Q: A tryptophan sits in a loop at this site on a molybdopterin-dependent oxidoreductase from an unclassified Maricaulis. The binder is a 67-residue minibinder.

The target sequence is: MRLGLAALALATPLVLTGCDQASGPQRYAADFLVIHGETGTVNRGPIDPVYEPLLDRLGIEFEVAFQLNTPVLEALPQYEIRADFPEGGDFHTFSGPRLSDVLALADIRGNTLRITAIDGYQRDVDLERIRQFNVVLAVEMDGRALPLGGFGPAMLVWPRQTDEALFGMPDDDWVWGVLAMEALETPQN

The starting binder is: QDREMFEIHSILYEIAQKSKNIEEGLKLFEEKMKELSEEGRVDEEMYEHLKDIFMVMLSHHLRQQEQ

Predicted complex (target, then binder):
Amino acid sequence: MRLGLAALALATPLVLTGCDQASGPQRYAADFLVIHGETGTVNRGPIDPVYEPLLDRLGIEFEVAFQLNTPVLEALPQYEIRADFPEGGDFHTFSGPRLSDVLALADIRGNTLRITAIDGYQRDVDLERIRQFNVVLAVEMDGRALPLGGFGPAMLVWPRQTDEALFGMPDDDWVWGVLAMEALETPQN
Amino acid sequence: QDREMFEIHSILYEIAQKSKNIEEGLKLFEEKMKELSEEGRVDEEMYEHLKDIFMVMLSHHLRQQEQ
């Protein structure tokens, strides 16, 4: 059952990639999230395309990376943002660490954060904007962990309702289903 | 980000959550993919991507059941 056990191989590698982070009750889906690229802090090696086919399919590639987990996230200060998503929809209370605090743990460099979501959606966001605004890497909504079938494992939430500079901001950089963030240096004007 | 993809992800998550093991999960997934394909909501490229997503959901669910 070699190819029929691609699912078995997937279960095995997902256990290696995800299971080392999955002790105890699931509280944060962000245990699947990886930071790579221009990073100074690392704790894992390359993706295994056999055991991590989703990351491979998404085009994620690195020699080393900083894998997030629940203990790392819980050690950071937690913030709440009350926000509507989609824009004009229902309001929810999103919570998690500041994205800039998470990136500081990874000791990132560069000027751009490339964010890749579980559905293949990708955005490049200026690190200056992330540091300027109180962007939250949300792992909870309304007191419950973001599920993989919803906005999980993590979502960028911006203070669109309270910061005048962001009034009328479209949803483009409110990336949900975040799996990977790559620190890059891109040309500047 | 696509509302249609969000809805399909929600459906797959529900299937993963009710699955008792890998074999049952894959059976239920394939049945749902056939339904969605017949409705024109999923093509071959989407199918492979959704299967990879579903395996993450299923593996996560089954690991939590062992806890």
């Amino acid at each position: 059952m070699r190819l029929g056990l691609a699912a078995l191989a997937l279960a095995t590698p997902l256990v290696l990639t995800g299971c080392d982070q999955a002790s105890g009750p699931q509280r944060y889906a962000a245990d699947f999230l990886v930071i790579h690229g221009e990073t100074g802090t690392v704790n894992r090696g390359p993706i295994d395309p056999v055991y991590e086919p989703l990351l491979d399919r998404l085009g994620i590639e690195f020699e080393v990376a900083f894998q997030l987990n629940t203990p790392v996230l819980e050690a950071l200060p937690q913030y709440e943002i009350r926000a509507d998503f989609p824009e004009g929809g229902d309001f929810h209370t999103f919570s998690g660490p500041r994205l800039s605090d998470v990136l500081a743990l990874a000791d990132i460099r560069g000027n751009t954060l490339r964010i890749t979501a579980i559905d293949g959606y990708q955005r490049d966001v200026d690190l200056e904007r992330i540091r300027q605004f109180n962007v939250v890497l949300a792992v909870e909504m309304d007191g419950r962990a973001l599920p993989l079938g919803g906005f999980g494992p993590a979502m960028l939430v911006w203070p669109r309702q309270t910061d005048e500079a962001l009034f009328g901001m479209p949803d483009d950089d409110w990336v949900w289903g975040v799996l990977a963030m790559e620190a890059l240096e891109t040309p500047q004007n | 980000q696509d509302r249609e993809m969000f809805e399909i992800h929600s459906i797959l998550y529900e299937i993963a959550q009710k699955s008792k093991n890998i074999e049952e999960g894959l059976k239920l997934f394939e049945e749902k993919m056939k339904e969605l394909s017949e409705e024109g909501r999923v093509d071959e490229e989407m199918y492979e991507h959704l299967k990879d997503i579903f395996m993450v959901m299923l593996s996560h669910h089954l690991r939590q059941q062992e806890q």

How do they meet?

A: That tryptophan, the target's W176, touches the binder's Q1 and F6. Binder helix 1 lies along the target loop from P147 to F151, helix 3 covers the target's F32, L54 and R57, and both reach its I118 and D119. All structures and binding effects here are computed, and none is measured.

Q: In the first round, how does H49K look for binding?

A: Poor; predicted binding deteriorates sharply. In helix 3, H49 rests against the target's R57 and D119 and hydrogen-bonds to the backbone of I118. With lysine, no reliable pose emerges. Losing that bond and putting a positive charge near R57 may both hurt.

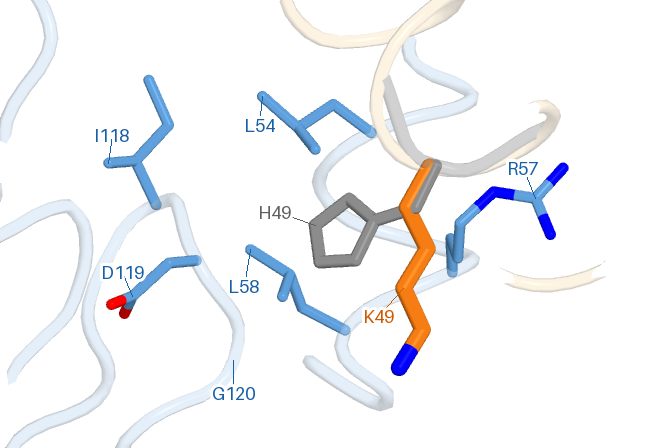
H49K is overlaid on the earlier pose near target R57, I118 and D119, with the old side chain gray, the new one orange and target residues blue. Only one of the repeated predictions is pictured each time, with dashes for its possible hydrogen bonds; the text goes by what most predictions agree on, which may be fewer bonds.

Q: Does S10Q make this a weaker binder?

A: Not weaker, just about equivalent in the prediction, so serine stays. S10, in helix 1, shares a backbone-to-backbone hydrogen bond with the target's G149, while glutamine only grazes that residue. The bond seems dispensable here.

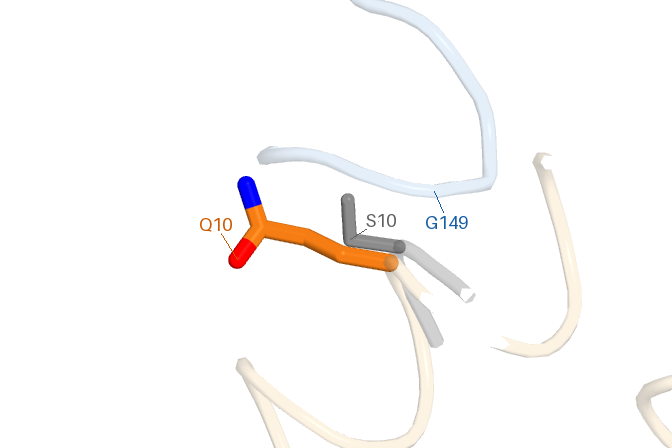
S10Q is shown beside target G149.

Q: Would F6M likely compromise the binder's hold?

A: Yes, the predicted loss is large. F6, in helix 1, lies against the target's G150, F151 and W176. Methionine keeps the two aromatic partners but loses G150, while the binder's M5 picks up target D119. A flat ring probably fills this aromatic patch better than a flexible chain.

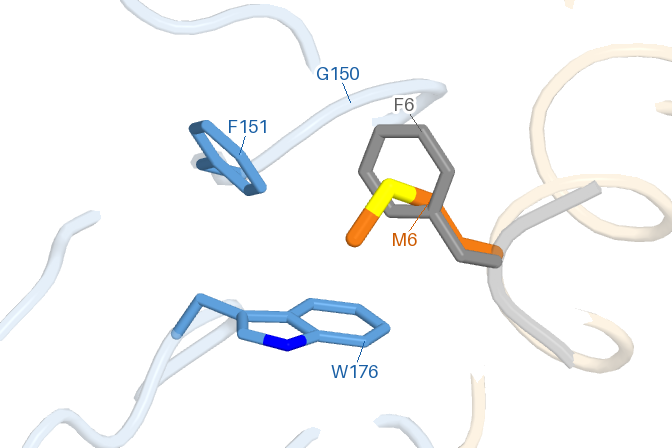
F6M is shown with target G150, F151 and W176.

Q: Is Y13I expected to keep, gain or lose binding?

A: It is expected to lose a great deal. Y13, in helix 1, covers the target's P147, L148 and G149. The isoleucine variant cannot be placed with confidence, so the cause is uncertain, though branching close to the backbone may fit this loop badly.

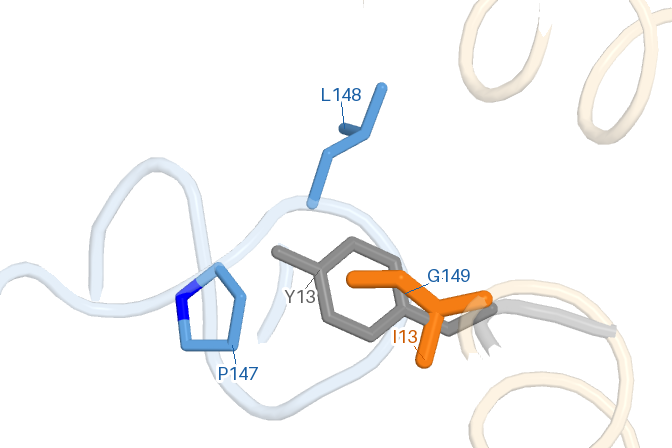
Y13I is shown with target P147, L148 and G149.

Q: Are Q1M, F6V and H60D together expected to increase affinity?

A: No; a large decrease is expected. The terminal Q1 hydrogen-bonds to the target's D119 and W176 backbone, whereas methionine merely touches those residues. V6 loses target W176, and D60, in helix 3, keeps target F32 but loses L148. The binder shifts, and its H9 and Y13 shed contacts too. No single replacement can take the blame.

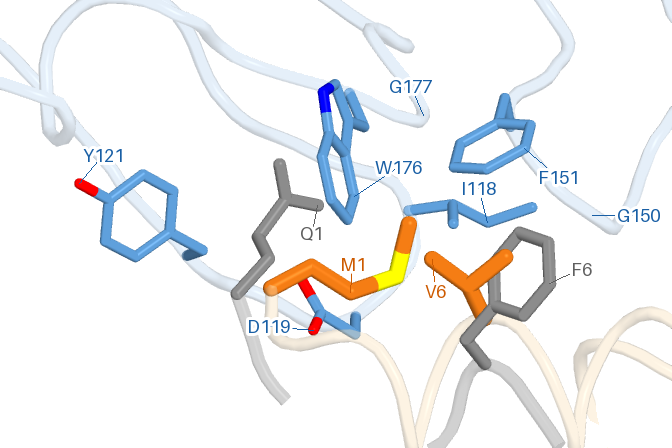
Q1M and F6V are shown near target D119, Y121, F151 and W176.

Q: True or false: with F6L, D52N and Q67L, the binder no longer binds as well as the running best.

A: True, it is predicted to bind far less well. Leucine keeps the partners of F6, but N52, in helix 3, loses the salt bridge to target R57 and the contact with P53. Binder position 67 has no lasting contact either way. The lost charge or ring may outweigh new contacts with target P86 and L58.

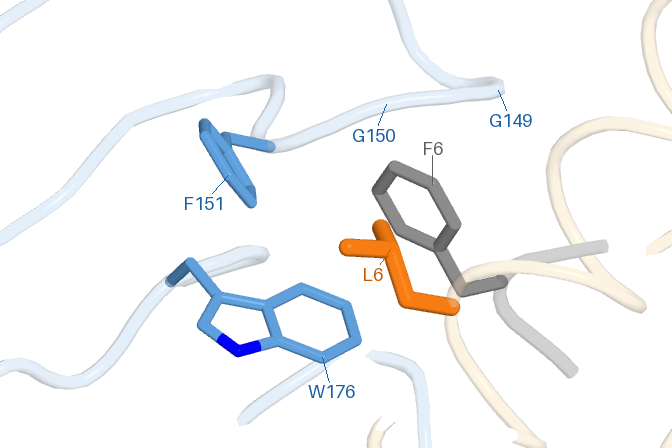
F6L is shown near target G150, F151 and W176.

Q: How does M57F look for binding?

A: Unremarkable, with predicted binding about unchanged. M57, in helix 3, touches the target's L148, and phenylalanine adds I118 and G149. The wider contact brings no evident benefit, and the starting design remains the running best.

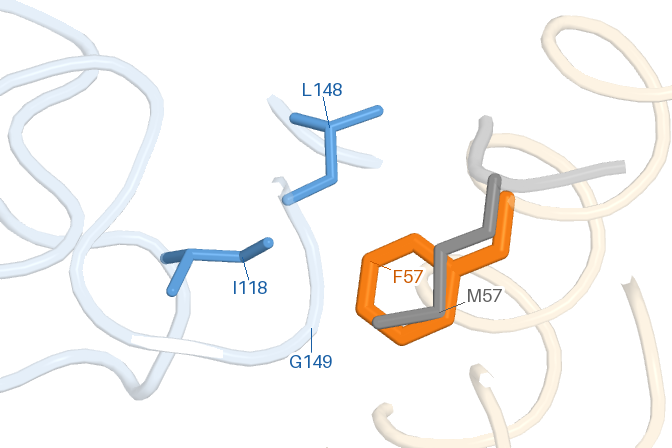
M57F is shown with target I118, L148 and G149.

Q: Does H9I make this a weaker binder?

A: Not weaker; it is predicted to be stronger, and becomes the running best. H9, in helix 1, touches the target's I118 and D119. Isoleucine keeps only D119, and the pose moves, bringing the binder's M5 against D119 too. A nonpolar side chain may settle better here, though the contacts alone don't explain the gain.

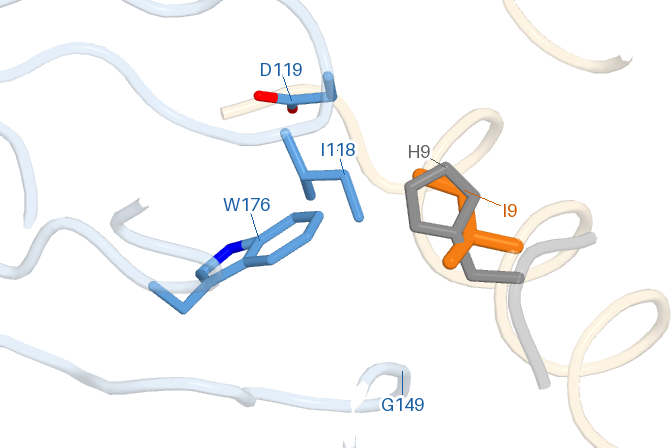
H9I is shown with target I118, D119, G149 and W176.

Q: With I9 carried forward, would M57W likely compromise the hold?

A: Yes, the modelled hold weakens. Tryptophan reaches the target's F32 and I118 as well as L148, but the binder's Y13 comes off target P147. So bulky a ring may disturb the neighbouring fit.

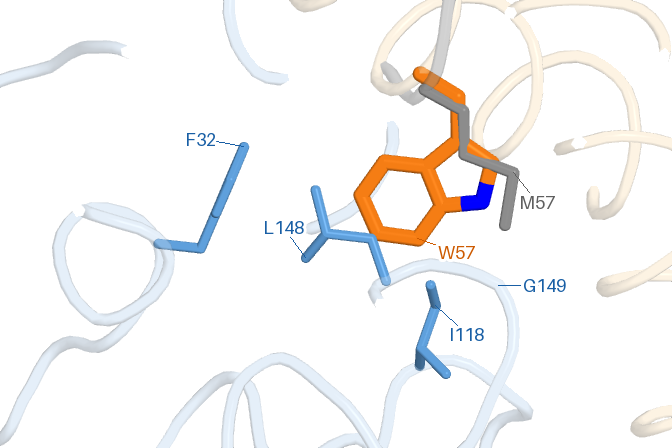
M57W is shown near target F32, I118 and L148.

Q: Is Q1I expected to keep, gain or lose binding?

A: A heavy loss is expected. In the running best, Q1 hydrogen-bonds to the target's D119 and W176 and nestles against Y121 and V175. Isoleucine touches A117, D119 and W176 in a shifted pose, without those bonds. Nonpolar contact apparently cannot stand in for the amide.

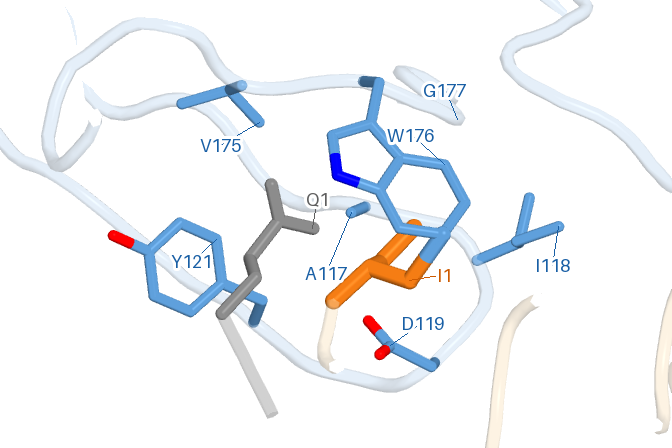
Q1I is shown near target A117, D119, Y121 and W176.

Q: Are Q1M, E48F and I53L expected to increase affinity?

A: No; a steep decrease is expected, with no dependable pose. Beforehand, in helix 3, E48 only brushes target R57, and I53 sits against L54 and I118. Losing the hydrogen bonds of Q1 is a plausible cause, but this round doesn't isolate it.

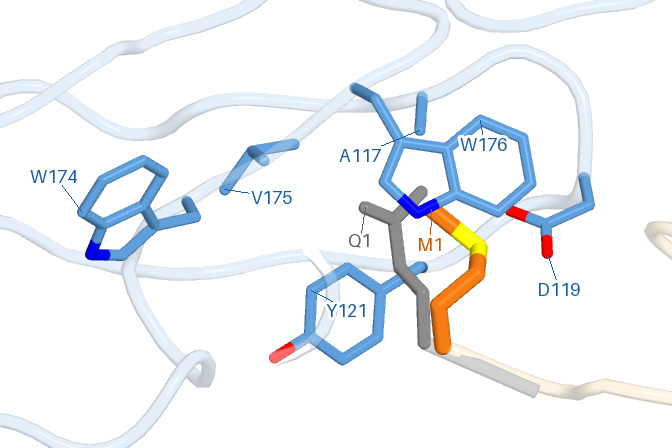
Q1M is shown near target D119, Y121, V175 and W176.

Q: True or false: with M57S, the binder no longer binds as well as the running best.

A: True, it is predicted to bind less well. Serine hardly reaches the target's L148, which methionine leans on, and the binder shifts, its H60 meeting target Y28. A small polar side chain probably covers that leucine too poorly.

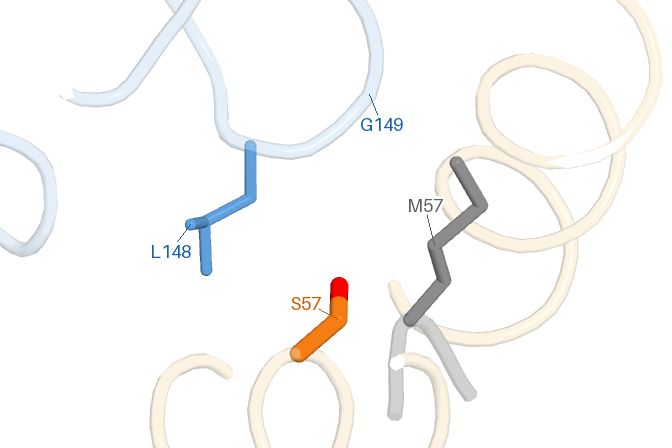
M57S is shown with target L148 and G149.

Q: How does Q1A look for binding?

A: Poor; predicted binding falls a long way, and the binder's placement becomes uncertain. A methyl group cannot make glutamine's side-chain hydrogen bonds around target D119 and W176, which again suggests that they anchor this end of the binder.

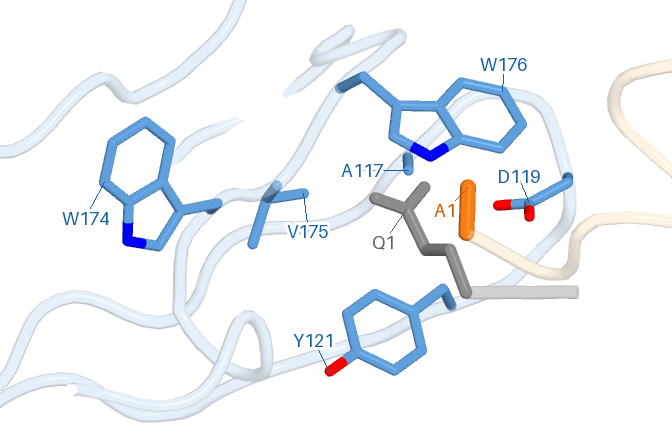
Q1A is overlaid on the earlier pose near target D119, Y121 and W176.

Q: Do S10Y, H49E and H60V make this a weaker binder?

A: Yes, far weaker by prediction, with no trustworthy pose. In the running best, S10 skims target G150, H49 bonds to the I118 backbone beside D119, and H60 covers F32 and L148. Glutamate might be repelled by D119, tyrosine might crowd the loop, or valine might fall short; these effects can't be separated.

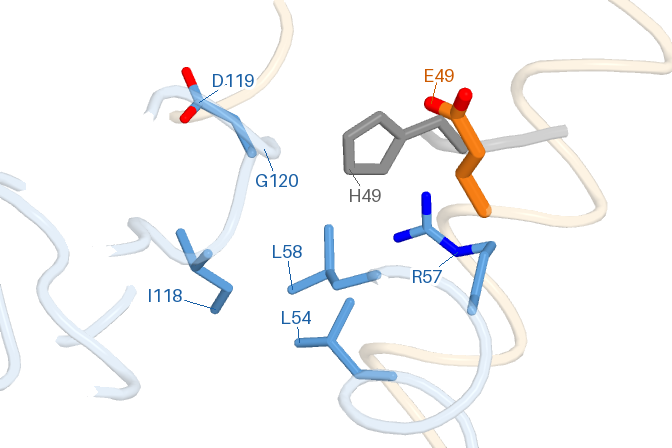
H49E is shown near target R57, I118 and D119.

Q: Would Y13G, V56L and M57L likely compromise the hold?

A: Unlikely; the hold is predicted to tighten, and all three join the running best. G13 gives up tyrosine's contacts, scarcely reaching target G149. In helix 3, L56 keeps target L54 and L148 but loses F32, while L57 adds G149 to L148. The pose shifts, so I9 meets G149 and S10 hydrogen-bonds to its backbone. Removing the ring may let the helices settle around this loop, but the credit belongs to the set.

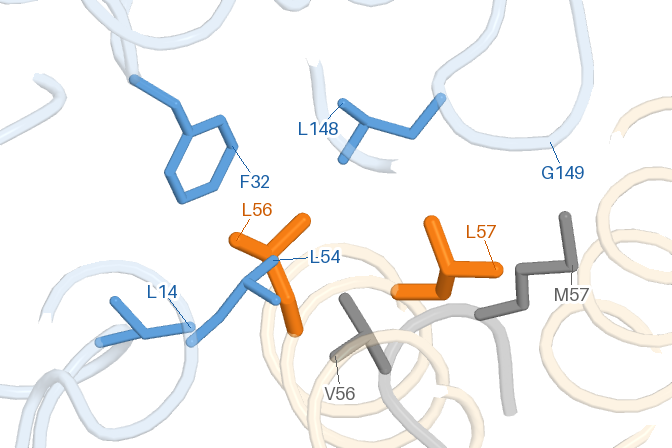
V56L and M57L are shown near target F32, L54, L148 and G149.

Q: Is S59Q expected to keep, gain or lose binding?

A: It is expected to keep about the same binding, and serine stays. S59, in helix 3, touches the target's A11, whereas glutamine finds no lasting partner as the pose shifts. That contact appears to matter little.

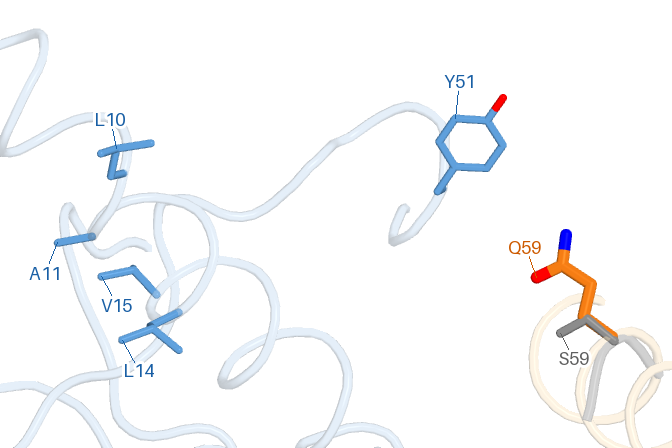
S59Q is shown near target L10, A11 and L14.

Q: Are S10D, I53M and E66D expected to increase affinity?

A: No; a decrease is expected. The pose moves, and D10 loses the hydrogen bond to target G149. M53 keeps target L54 and I118, and position 66, late in helix 3, has no stable contact before or after. A charge beside the loop or a more flexible chain at 53 could be responsible.

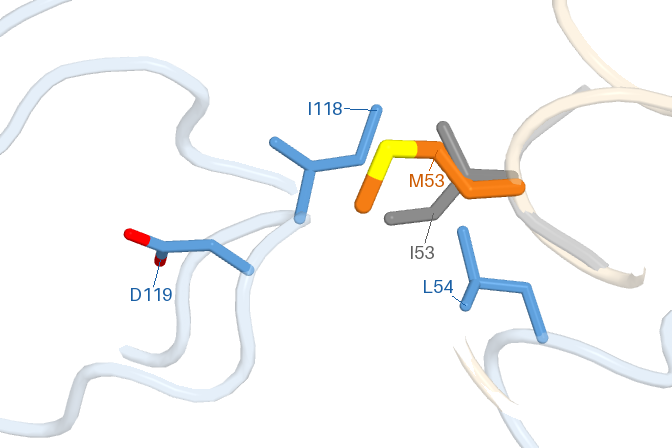
I53M is shown with target L54, I118 and D119.

Q: Which design is best overall?

A: The one carrying H9I, Y13G, V56L and M57L. It is predicted to bind better than the start, with a confidently modelled interface.

Its sequence is: QDREMFEIISILGEIAQKSKNIEEGLKLFEEKMKELSEEGRVDEEMYEHLKDIFMLLLSHHLRQQEQ

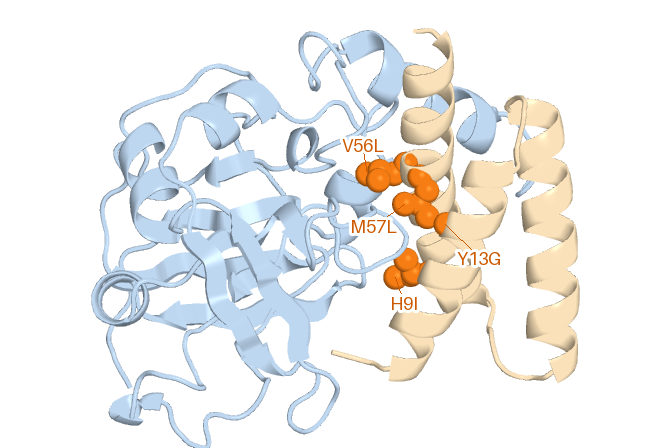
The whole final complex shows the target in pale blue and the binder in pale orange, with side chains that differ from the start as orange spheres.

Q: What does this target want from a binder?

A: The predictions favor glutamine at binder position 1, hydrogen-bonding to target D119 and W176; phenylalanine at 6, against G150, F151 and W176; and histidine at 49, bonding to the I118 backbone. The best design also keeps D52 paired with target R57, I53 against L54 and I118, and H60 over F32 and L148, though these are changed only in combinations.

Around the target's L148 and G149, they favor isoleucine at 9 and, as a set, glycine at 13 with leucines at 56 and 57. Position 57 seems to suit a hydrophobic side chain smaller than tryptophan, rather than serine. They argue against nonpolar replacements at 1, giving up the ring at 6, isoleucine at 13 and lysine at 49, and they show that touching more target residues need not improve a design.